# Side-chain swaps in a minibinder against an actinomycete polyketide cyclase family protein

The surface this binder covers combines an exposed strand edge near the target's N-terminus, a largely nonpolar face of its C-terminal helix, and neighbouring loops rich in leucine and proline. The target is an Actinomycetes protein of the polyketide cyclase / dehydrase and lipid transport family, and the sequence may represent one domain of it.

Target sequence: MASVTVRVQGDAPVDLAWERYADPALWSTWSPQIQRVDTAMTRLSAGARGTVRAGLLPHPTLGVPFEVLEVDEPTRTWTWQVRLAPLGLVRLHLEHGVEAHGDGSATWLHVTGPAPVVVAYAPLARLAMTRLVRR

Starting binder, 77 residues: NMKKEIDVLINFLEFIQEPAEGSNPDYVLEGDPEDEYEVDGEPISLSTEEGRAEVADLALEAFSLLIDALKKLKEKV

This is the structural model for those sequences.
């Protein structure tokens, strides 16, 4: 088990950055690896489940089942777990937050899981997070 | 199909680890060098070439381990 923490900043207002996390219909607009999110959830809520359909065109998608664990709108933080579909038993635990930074925002991630999965994932997450805080 | 899903993940990992220019993968070269990055509580400075190289080396090793493990899993399913 290993953990990685990433923090990035940008010009998006804090409320926009938070909505990009809180609305799963927006996930594909800032994470280039997400083609769509199959979920009944319209806004992050504790206990909600779904599947991220991850992939880069023209490649086929990979299903990534998830469960939202905690959501705290006042502090703009949330926690979830995901599984890698072909590996089934591999889980990542992810904690996210958004905070004001000047006139823009910063977002952070703390991800925990098997060392090679976390270490491989973290740089990809950094790129997506940069887009999340970009106006 | 499990074999197809394993192949999708292998191909994605092989694609994302390819360097854009030089030895660093694209995902390490992109982004703000002032970003904060910690592994098990140990900071790695992305504003220096040494720190960027460390992140790239860790990621390349992790991708190689995952690809090898997935290829072995594919043989067993």
């Amino acid at each position: 088990m290993a953990s990685v923490t990433v923090r990035v900043q940008g010009d998006a207002p804090v409320d926009l950055a938070w909505e990009r996390y809180a609305d799963p219909a927006l996930w594909s607009t800032w994470s280039p690896q997400i083609q769509r999110v199959d979920t009944a959830m319209t806004r992050l809520s504790a206990g909600a489940r779904g599947t991220v359909r991850a992939g880069l065109l023209p490649h086929p998608t990979l299903g990534v089942p998830f469960e939202v664990l905690e959501v705290d709108e006042p502090t703009r933080t949330w926690t979830w777990q995901v599984r890698l579909a072909p590996l089934g038993l591999v889980r990542l635990h992810l904690e996210h937050g958004v905070e004001a930074h000047g006139d823009g925002s910063a977002t952070w991630l703390h991800v925990t899981g098997p060392a090679p999965v976390v270490v491989a994932y973290a740089p990809l997450a950094r790129l997506a997070m940069t887009r999340l805080v970009r106006r | 199909n499990m074999k197809k899903e394993i192949d999708v993940l292998i191909n994605f990992l092989e694609f994302i680890q390819e360097p854009a220019e030089g030895s660093n993968p694209d995902y390490v070269l992109e982004g703000d060098p002032e970003d904060e990055y910690e592994v098990d509580g140990e900071p790695i400075s992305l504003s220096t070439e040494e720190g960027r190289a460390e992140v790239a080396d860790l990621a390349l090793e992790a991708f190689s381990l995952l690809i090898d493990a997935l290829k072995k899993l594919k043989e067993k399913v």

All structures and changes in binding described here are a computer model's predictions, not experimental observations.

At the start, the binder's first helix lays E5, V8, L9, F12 and F15 against the target loops that carry Q33, L56, P60, L62 and P86. A long binder loop follows, with Y27 resting on the target helix and the backbone of V28, E30 and D32 hydrogen bonding to target R126. Binder residues 36 to 40 pair with the target's edge strand, and the second binder helix covers target P116, V117, V119, A120 and L87.

Each candidate carries one swap and is compared with the template, meaning the best design so far.

## The loops around target R126

The V28->S candidate loses heavily to the template on predicted affinity. In the binder's long loop, V28 makes a backbone hydrogen bond to target R126, whereas serine keeps no lasting contact. Serine has the same backbone atoms, so the effect is probably indirect: the branched, nonpolar valine may help hold the loop in shape.

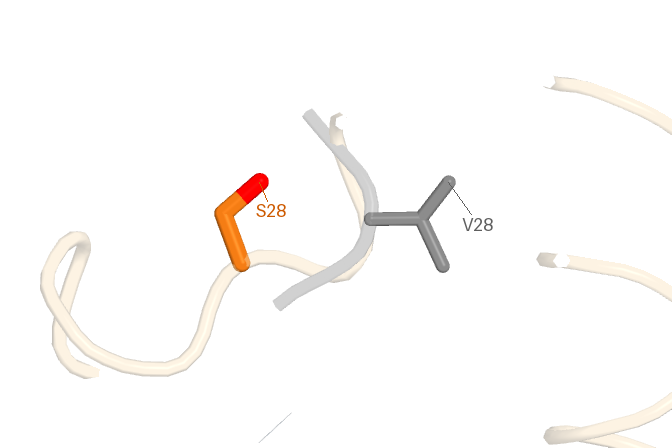
Close-up of V28->S, with the old side chain in gray and the new one in orange; target residues, blue in the close-ups, are too distant to appear here. These views use one predicted model apiece and draw its polar contacts as dashes; the description keeps to bonds found in a majority of the models.

With L46->W, modelled binding appears greatly diminished. Binder L46 lies in the loop after the strand and leans against target R126. The tryptophan candidate cannot be placed on the target with any certainty, so there are no new contacts to interpret. The indole may simply be too large for the space that leucine fills.

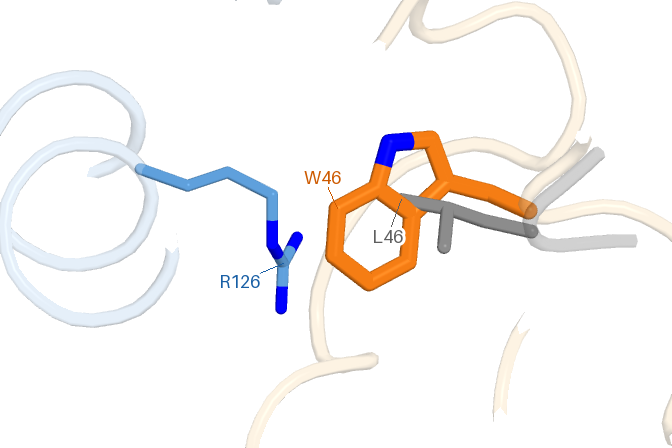
The L46->W swap beside target R126.

## The helix ends at target P86

For L73->M, the computed result is approximate parity with the template in binding. Near the end of the second binder helix, L73 only grazes target P86 and L87. Methionine settles against P86, while elsewhere binder Y27 loses target L127. Either flexible nonpolar side chain seems acceptable at this rim, and the template keeps its leucine.

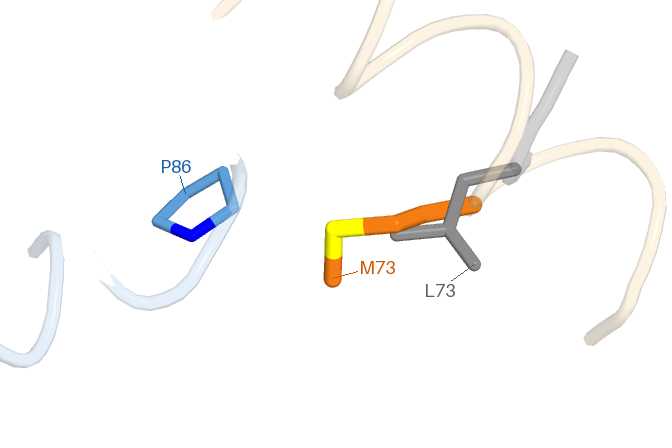
The L73->M swap beside target P86.

Compared with the template, the binder carrying E5->W shows a large loss of predicted affinity. E5, early in the first helix, lies against target P86, but tryptophan finds no stable partner. Farther away, binder Y27 loses target L124 and binder V28 loses its bond to R126. A larger nonpolar surface apparently brings no benefit here, perhaps because the rigid ring cannot follow the path of the slender glutamate.

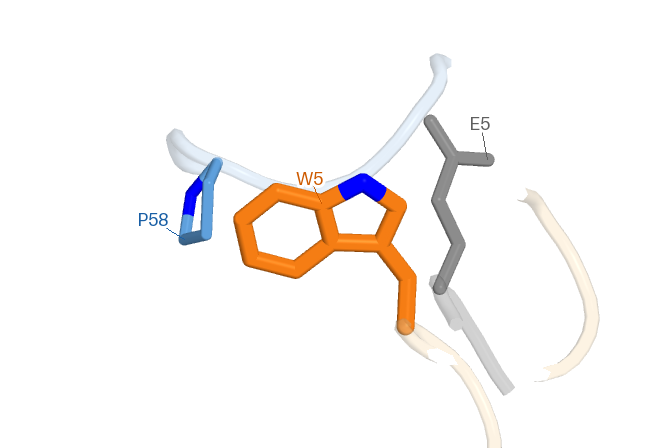
The E5->W swap with target P58.

## The long loop, the strand and their surroundings

Think of Y27->D as roughly neutral for predicted binding. The binder's tyrosine covers target P123, L124 and L127, and aspartate holds none of them. The contacts of binder V8 with target P60, F12 with L56, and V28 with R126 also disappear, while binder E34 gains a hydrogen bond to target H101. The contacts do not readily explain a tie after so much lost packing, and the swap is not kept.

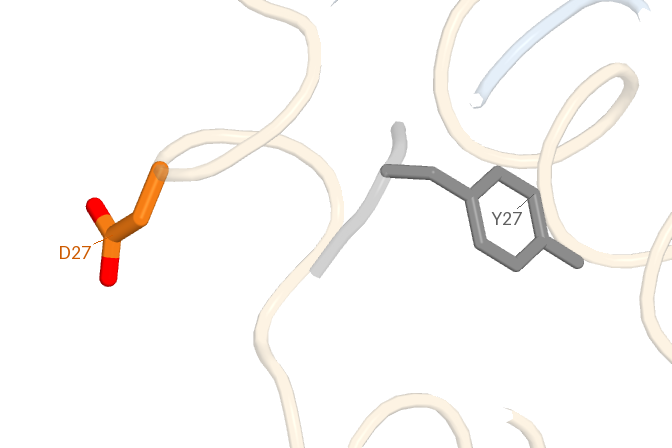
The Y27->D swap, with no target residue near enough to draw.

Against the template, the E30->M candidate loses on computed affinity. The backbone of binder E30 bonds to target R126, whereas methionine merely brushes P123, and the binder sits differently on the target. One reading is that a nonpolar side chain here favors a different and less useful arrangement of the loop.

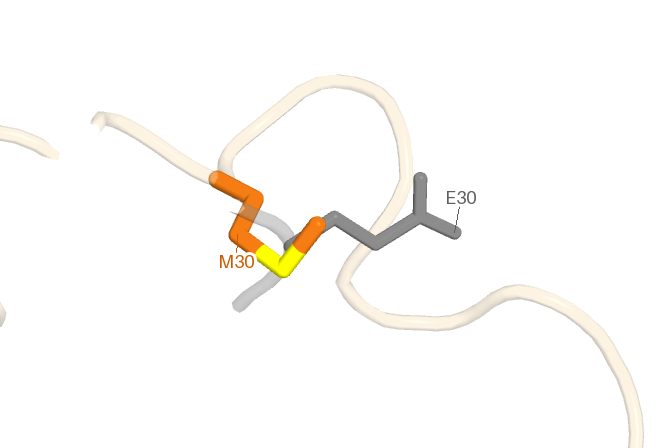
The E30->M swap, with no target residue in drawing range.

In the presence of Y37->F, predicted binding drops sharply. Y37, on the binder strand, bridges V4 and V6 of the target strand and A122 of the target helix. Phenylalanine keeps these partners and adds P123, although the salt bridge from binder E36 to target R7 is lost. The swap removes only a hydroxyl, which suggests that this group has a polar or positioning role that the packing contacts do not reveal.

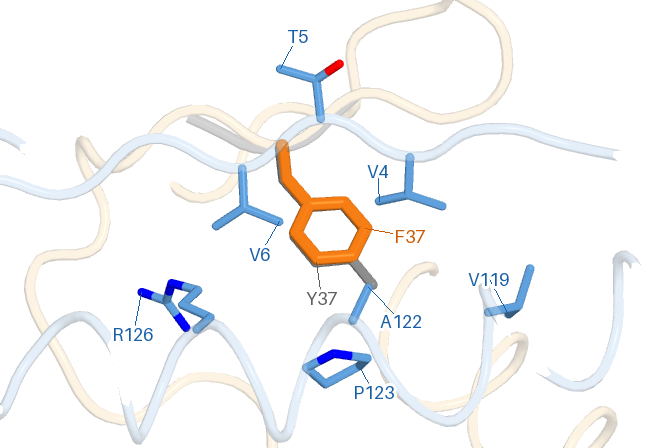
The Y37->F swap among target V4, V6, A122, P123 and R126.

Modelled binding for D32->G comes out far below that of the template. The backbone hydrogen bond from binder D32 to target R126 dwindles to a glancing touch. Binder V28 also lets go of R126, and Y27 leaves target L124 and L127, while binder E5 picks up target L62. Glycine allows much more backbone motion than aspartate, so it plausibly loosens the whole loop.

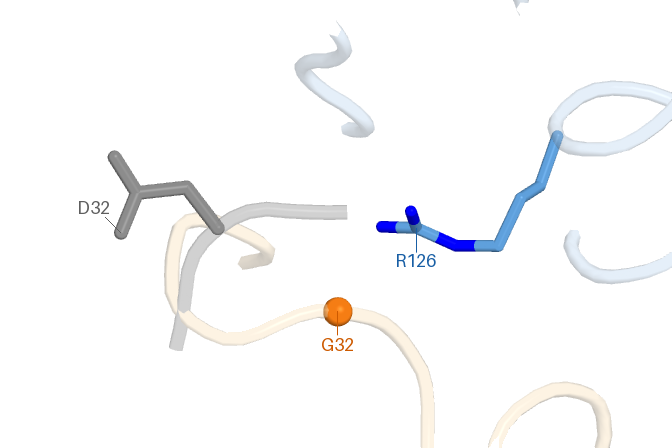
The D32->G swap beside target R126.

Relative to the template, the binder with E30->F shows a loss of predicted affinity. The backbone bond to target R126 is gone, the ring only skims target V119 and P123, and the binder adopts another placement. Methionine behaves similarly, so the common problem may be replacing a charged, water-loving side chain with a greasy one.

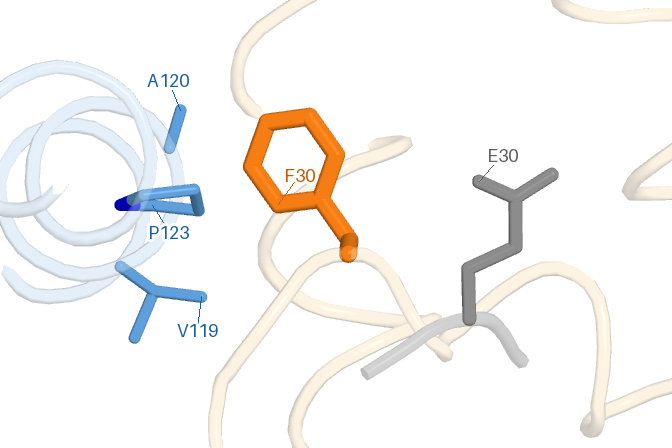
The E30->F swap with target V119, A120 and P123.

Read V28->D as a major downgrade to modelled binding. Aspartate lies at the fringe of target R126 and L127 without valine's backbone bond, and it forms no salt bridge with the arginine. Binder Y27 loses target L127 and binder E36 loses its salt bridge to R7, though E34 gains a bond to target H101. Together with the serine result, this suggests that valine's shape and nonpolar character matter more than a complementary charge.

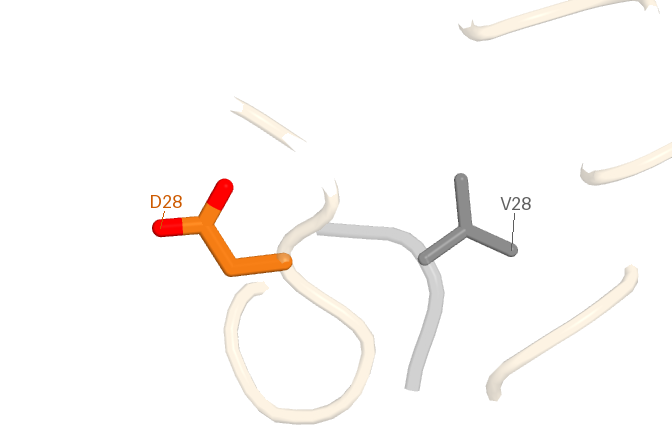
The V28->D swap, with no target residue close enough to show.

The S47->D candidate about ties with the template on predicted affinity and is not carried forward. Neither side chain at this binder loop position engages the target consistently. Elsewhere, binder L29 replaces Y27 on target L127, and both V28 and E30 lose their backbone bonds to R126. Those bonds can evidently go at little computed cost, so their loss alone is unlikely to explain the results at positions 28 and 30.

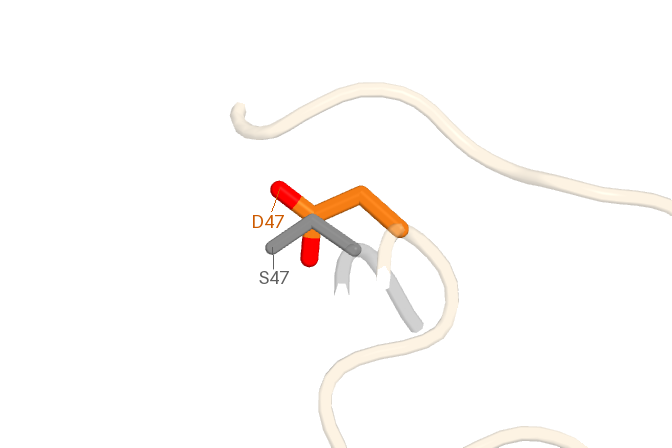
The S47->D swap, with no target residue nearby to draw.

With G31->I in place, computed binding appears much weaker. Binder G31 makes only a faint contact with target R126, and the isoleucine candidate has no reliable placement. Glycine can adopt backbone angles and fit into gaps that a branched side chain cannot, and either property could matter in this loop.

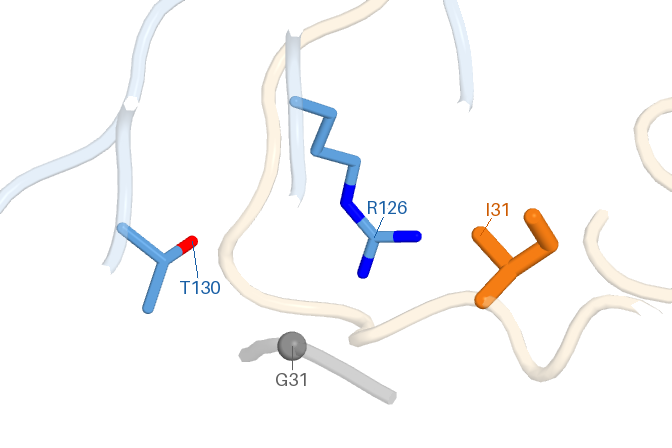
The G31->I swap with target R126 and T130.

For E36->K, predicted binding comes out about level with the template. Binder E36 pairs its backbone with target R7, lies along that side chain and forms a salt bridge with it. Lysine instead bonds backbone to backbone with target T5, in a changed placement of the binder. Strand pairing uses main-chain atoms, which may be why the charge reversal is tolerated, although the shift complicates the comparison. The template retains E36.

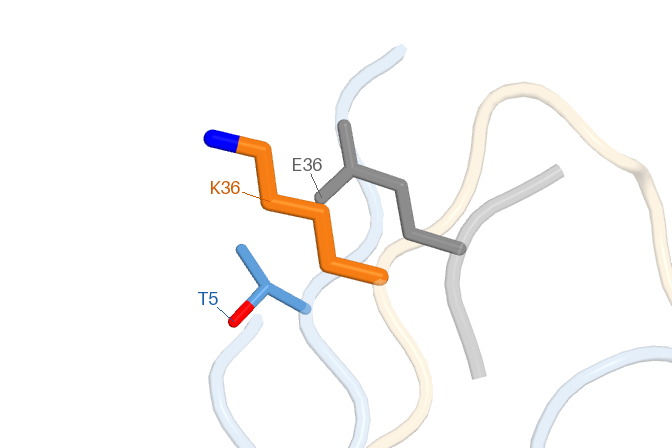
The E36->K swap beside target T5.

## The first helix and the contacts along the target helix

In comparison with the template, the binder carrying P19->I shows a gain in predicted affinity. Position 19 lies late in the first binder helix, and neither residue makes a persistent target contact in this comparison. Binder L65 gains target P116, while Y27 loses L124 and L127. These changes do not clearly explain the gain. Proline lacks the amide hydrogen used in helical bonding, so isoleucine may allow a more regular helix end. This candidate becomes the template.

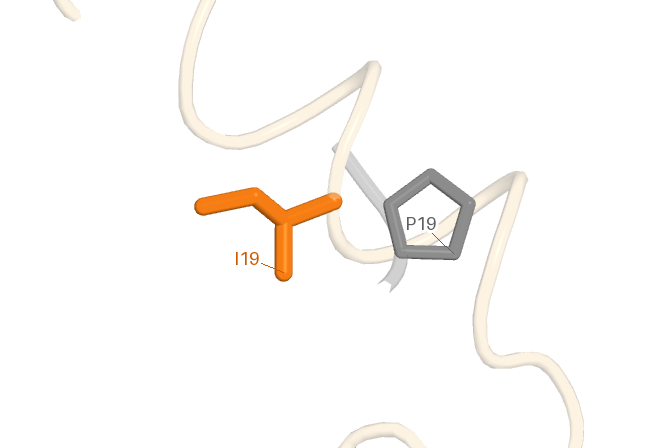
The P19->I swap, with no target residue close enough to be drawn.

On the new template, Y37->F amounts to a severe downgrade in expected binding. Tyrosine here contacts target V4, V6, A122 and P123, whereas phenylalanine contacts V6, A122 and R126. Binder F15 gains target H59 and L29 gains L127, but L65 leaves P116. A large penalty in both backgrounds, with different contact changes each time, strengthens the inference that the hydroxyl itself matters.

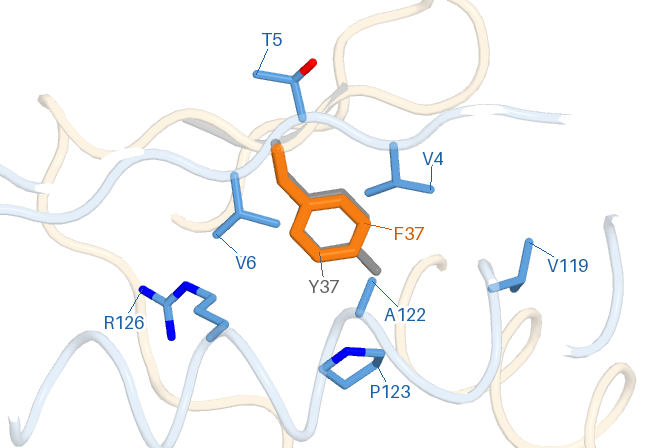
The Y37->F swap with target V4, V6, A122, P123 and R126 around it.

Against this template, the E30->F candidate loses by a wide margin on modelled affinity. Binder E30 now rests on target L127 as well as bonding to R126 through its backbone. Phenylalanine gives up both for marginal contact with V119 and P123, and the binder again shifts. Whatever I19 contributes, it does not make an aromatic residue acceptable at position 30.

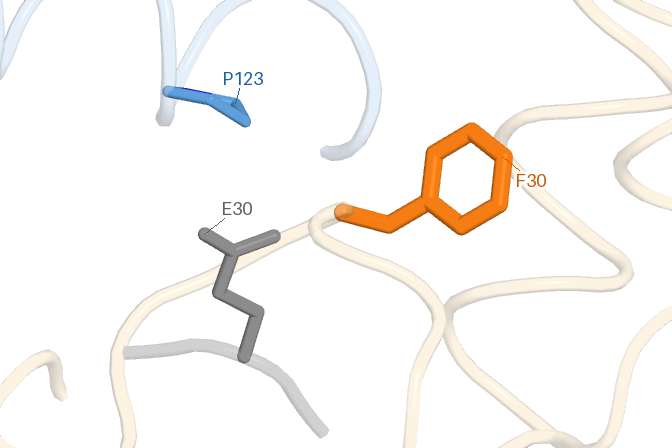
The E30->F swap beside target P123.

## The helical faces of the binder

In the presence of M2->W, predicted binding appears diminished. M2, at the start of the first binder helix, hardly reaches target P86. Tryptophan makes fuller contact with that proline, and nothing else changes at the interface, so the contacts leave the loss unexplained. As with position 5, a bulky ring near this target loop does not pay off.

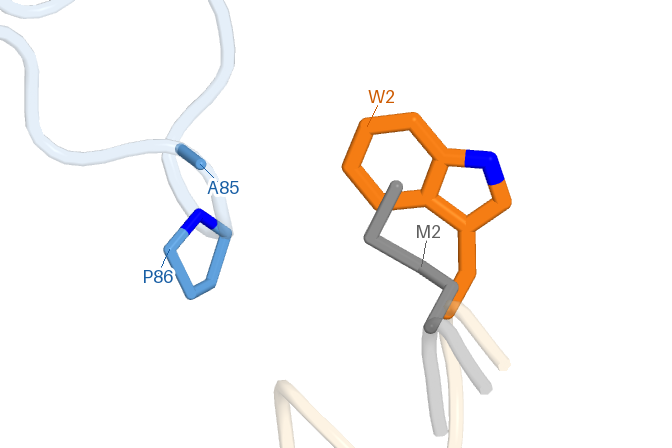
The M2->W swap with target A85 and P86.

For F12->L, the computed result is a gain in binding over the template. In the middle of the first binder helix, F12 sits against target L56, and leucine reaches both G55 and L56. Binder V8 adds target T61 and L62, and binder N11 adds H59. In exchange, binder Y27 loses target P123, V39 loses V4, and D35 loses its salt bridge to R126. The smaller, still nonpolar side chain may let the helix nestle closer to the target loops. The swap joins I19 in the template.

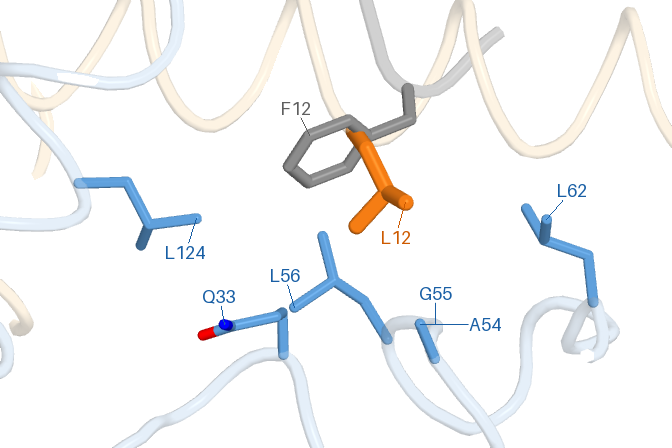
The F12->L swap among target Q33, A54, G55, L56, L62 and L124.

Set beside the template, the binder carrying L58->Y shows a steep loss of predicted affinity. Both residues at this position in the second helix make only slight contact with target V119, and the one change is that binder L73 leaves target P86. That hardly accounts for so large an effect. The bigger, more polar tyrosine may disturb the binder's own packing.

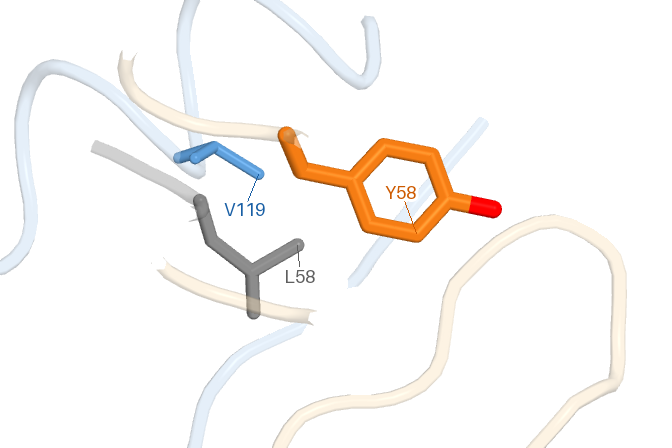
The L58->Y swap beside target V119.

## The interface as a whole

The best design of the series carries F12->L/P19->I, and its predicted binding is far better than that of the start.

Final binder: NMKKEIDVLINLLEFIQEIAEGSNPDYVLEGDPEDEYEVDGEPISLSTEEGRAEVADLALEAFSLLIDALKKLKEKV

Its interface is modelled with confidence. In this complex, binder I19 does reach target P123 and L127, joining I16, A20 and L29 on the target helix. Binder D32 and D35 hydrogen bond to target Q9, and E34 to H101. Target R126 is flanked by binder L29 and L46, without the backbone bonds seen at the start.

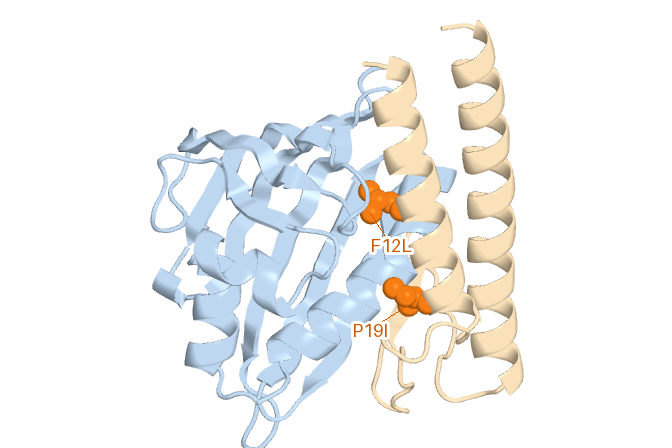
The whole final complex, with the target in pale blue, the binder in pale orange and the side chains that differ from the start as orange spheres.

The predictions favor a binder that covers the target's loops, helix and strand edge together. On the loops, they favor a nonpolar helical face built from binder V8, L9, L12 and F15, with leucine preferred to phenylalanine at 12. On the target helix, they favor isoleucine over proline at 19, while binder A62, F63, L65 and L66 supply packing that no swap tests. Along the strand edge, binder residues 36, 38 and 40 provide backbone pairing, and position 37 calls for tyrosine with its hydroxyl.

In the binder's loops, the predictions favor keeping valine at 28, glycine at 31, acidic residues at 30 and 32, and leucine at 46. Positions 27, 36, 47 and 73 each tolerate the swap tried. The changes to avoid are small polar residues at 28, nonpolar ones at 30, bulk at 31, glycine at 32, phenylalanine at 37, and large aromatics at 2, 5, 46 or 58. Across this series, predicted binding benefits from well-fitted aliphatic side chains on the first helix and never from added aromatic bulk.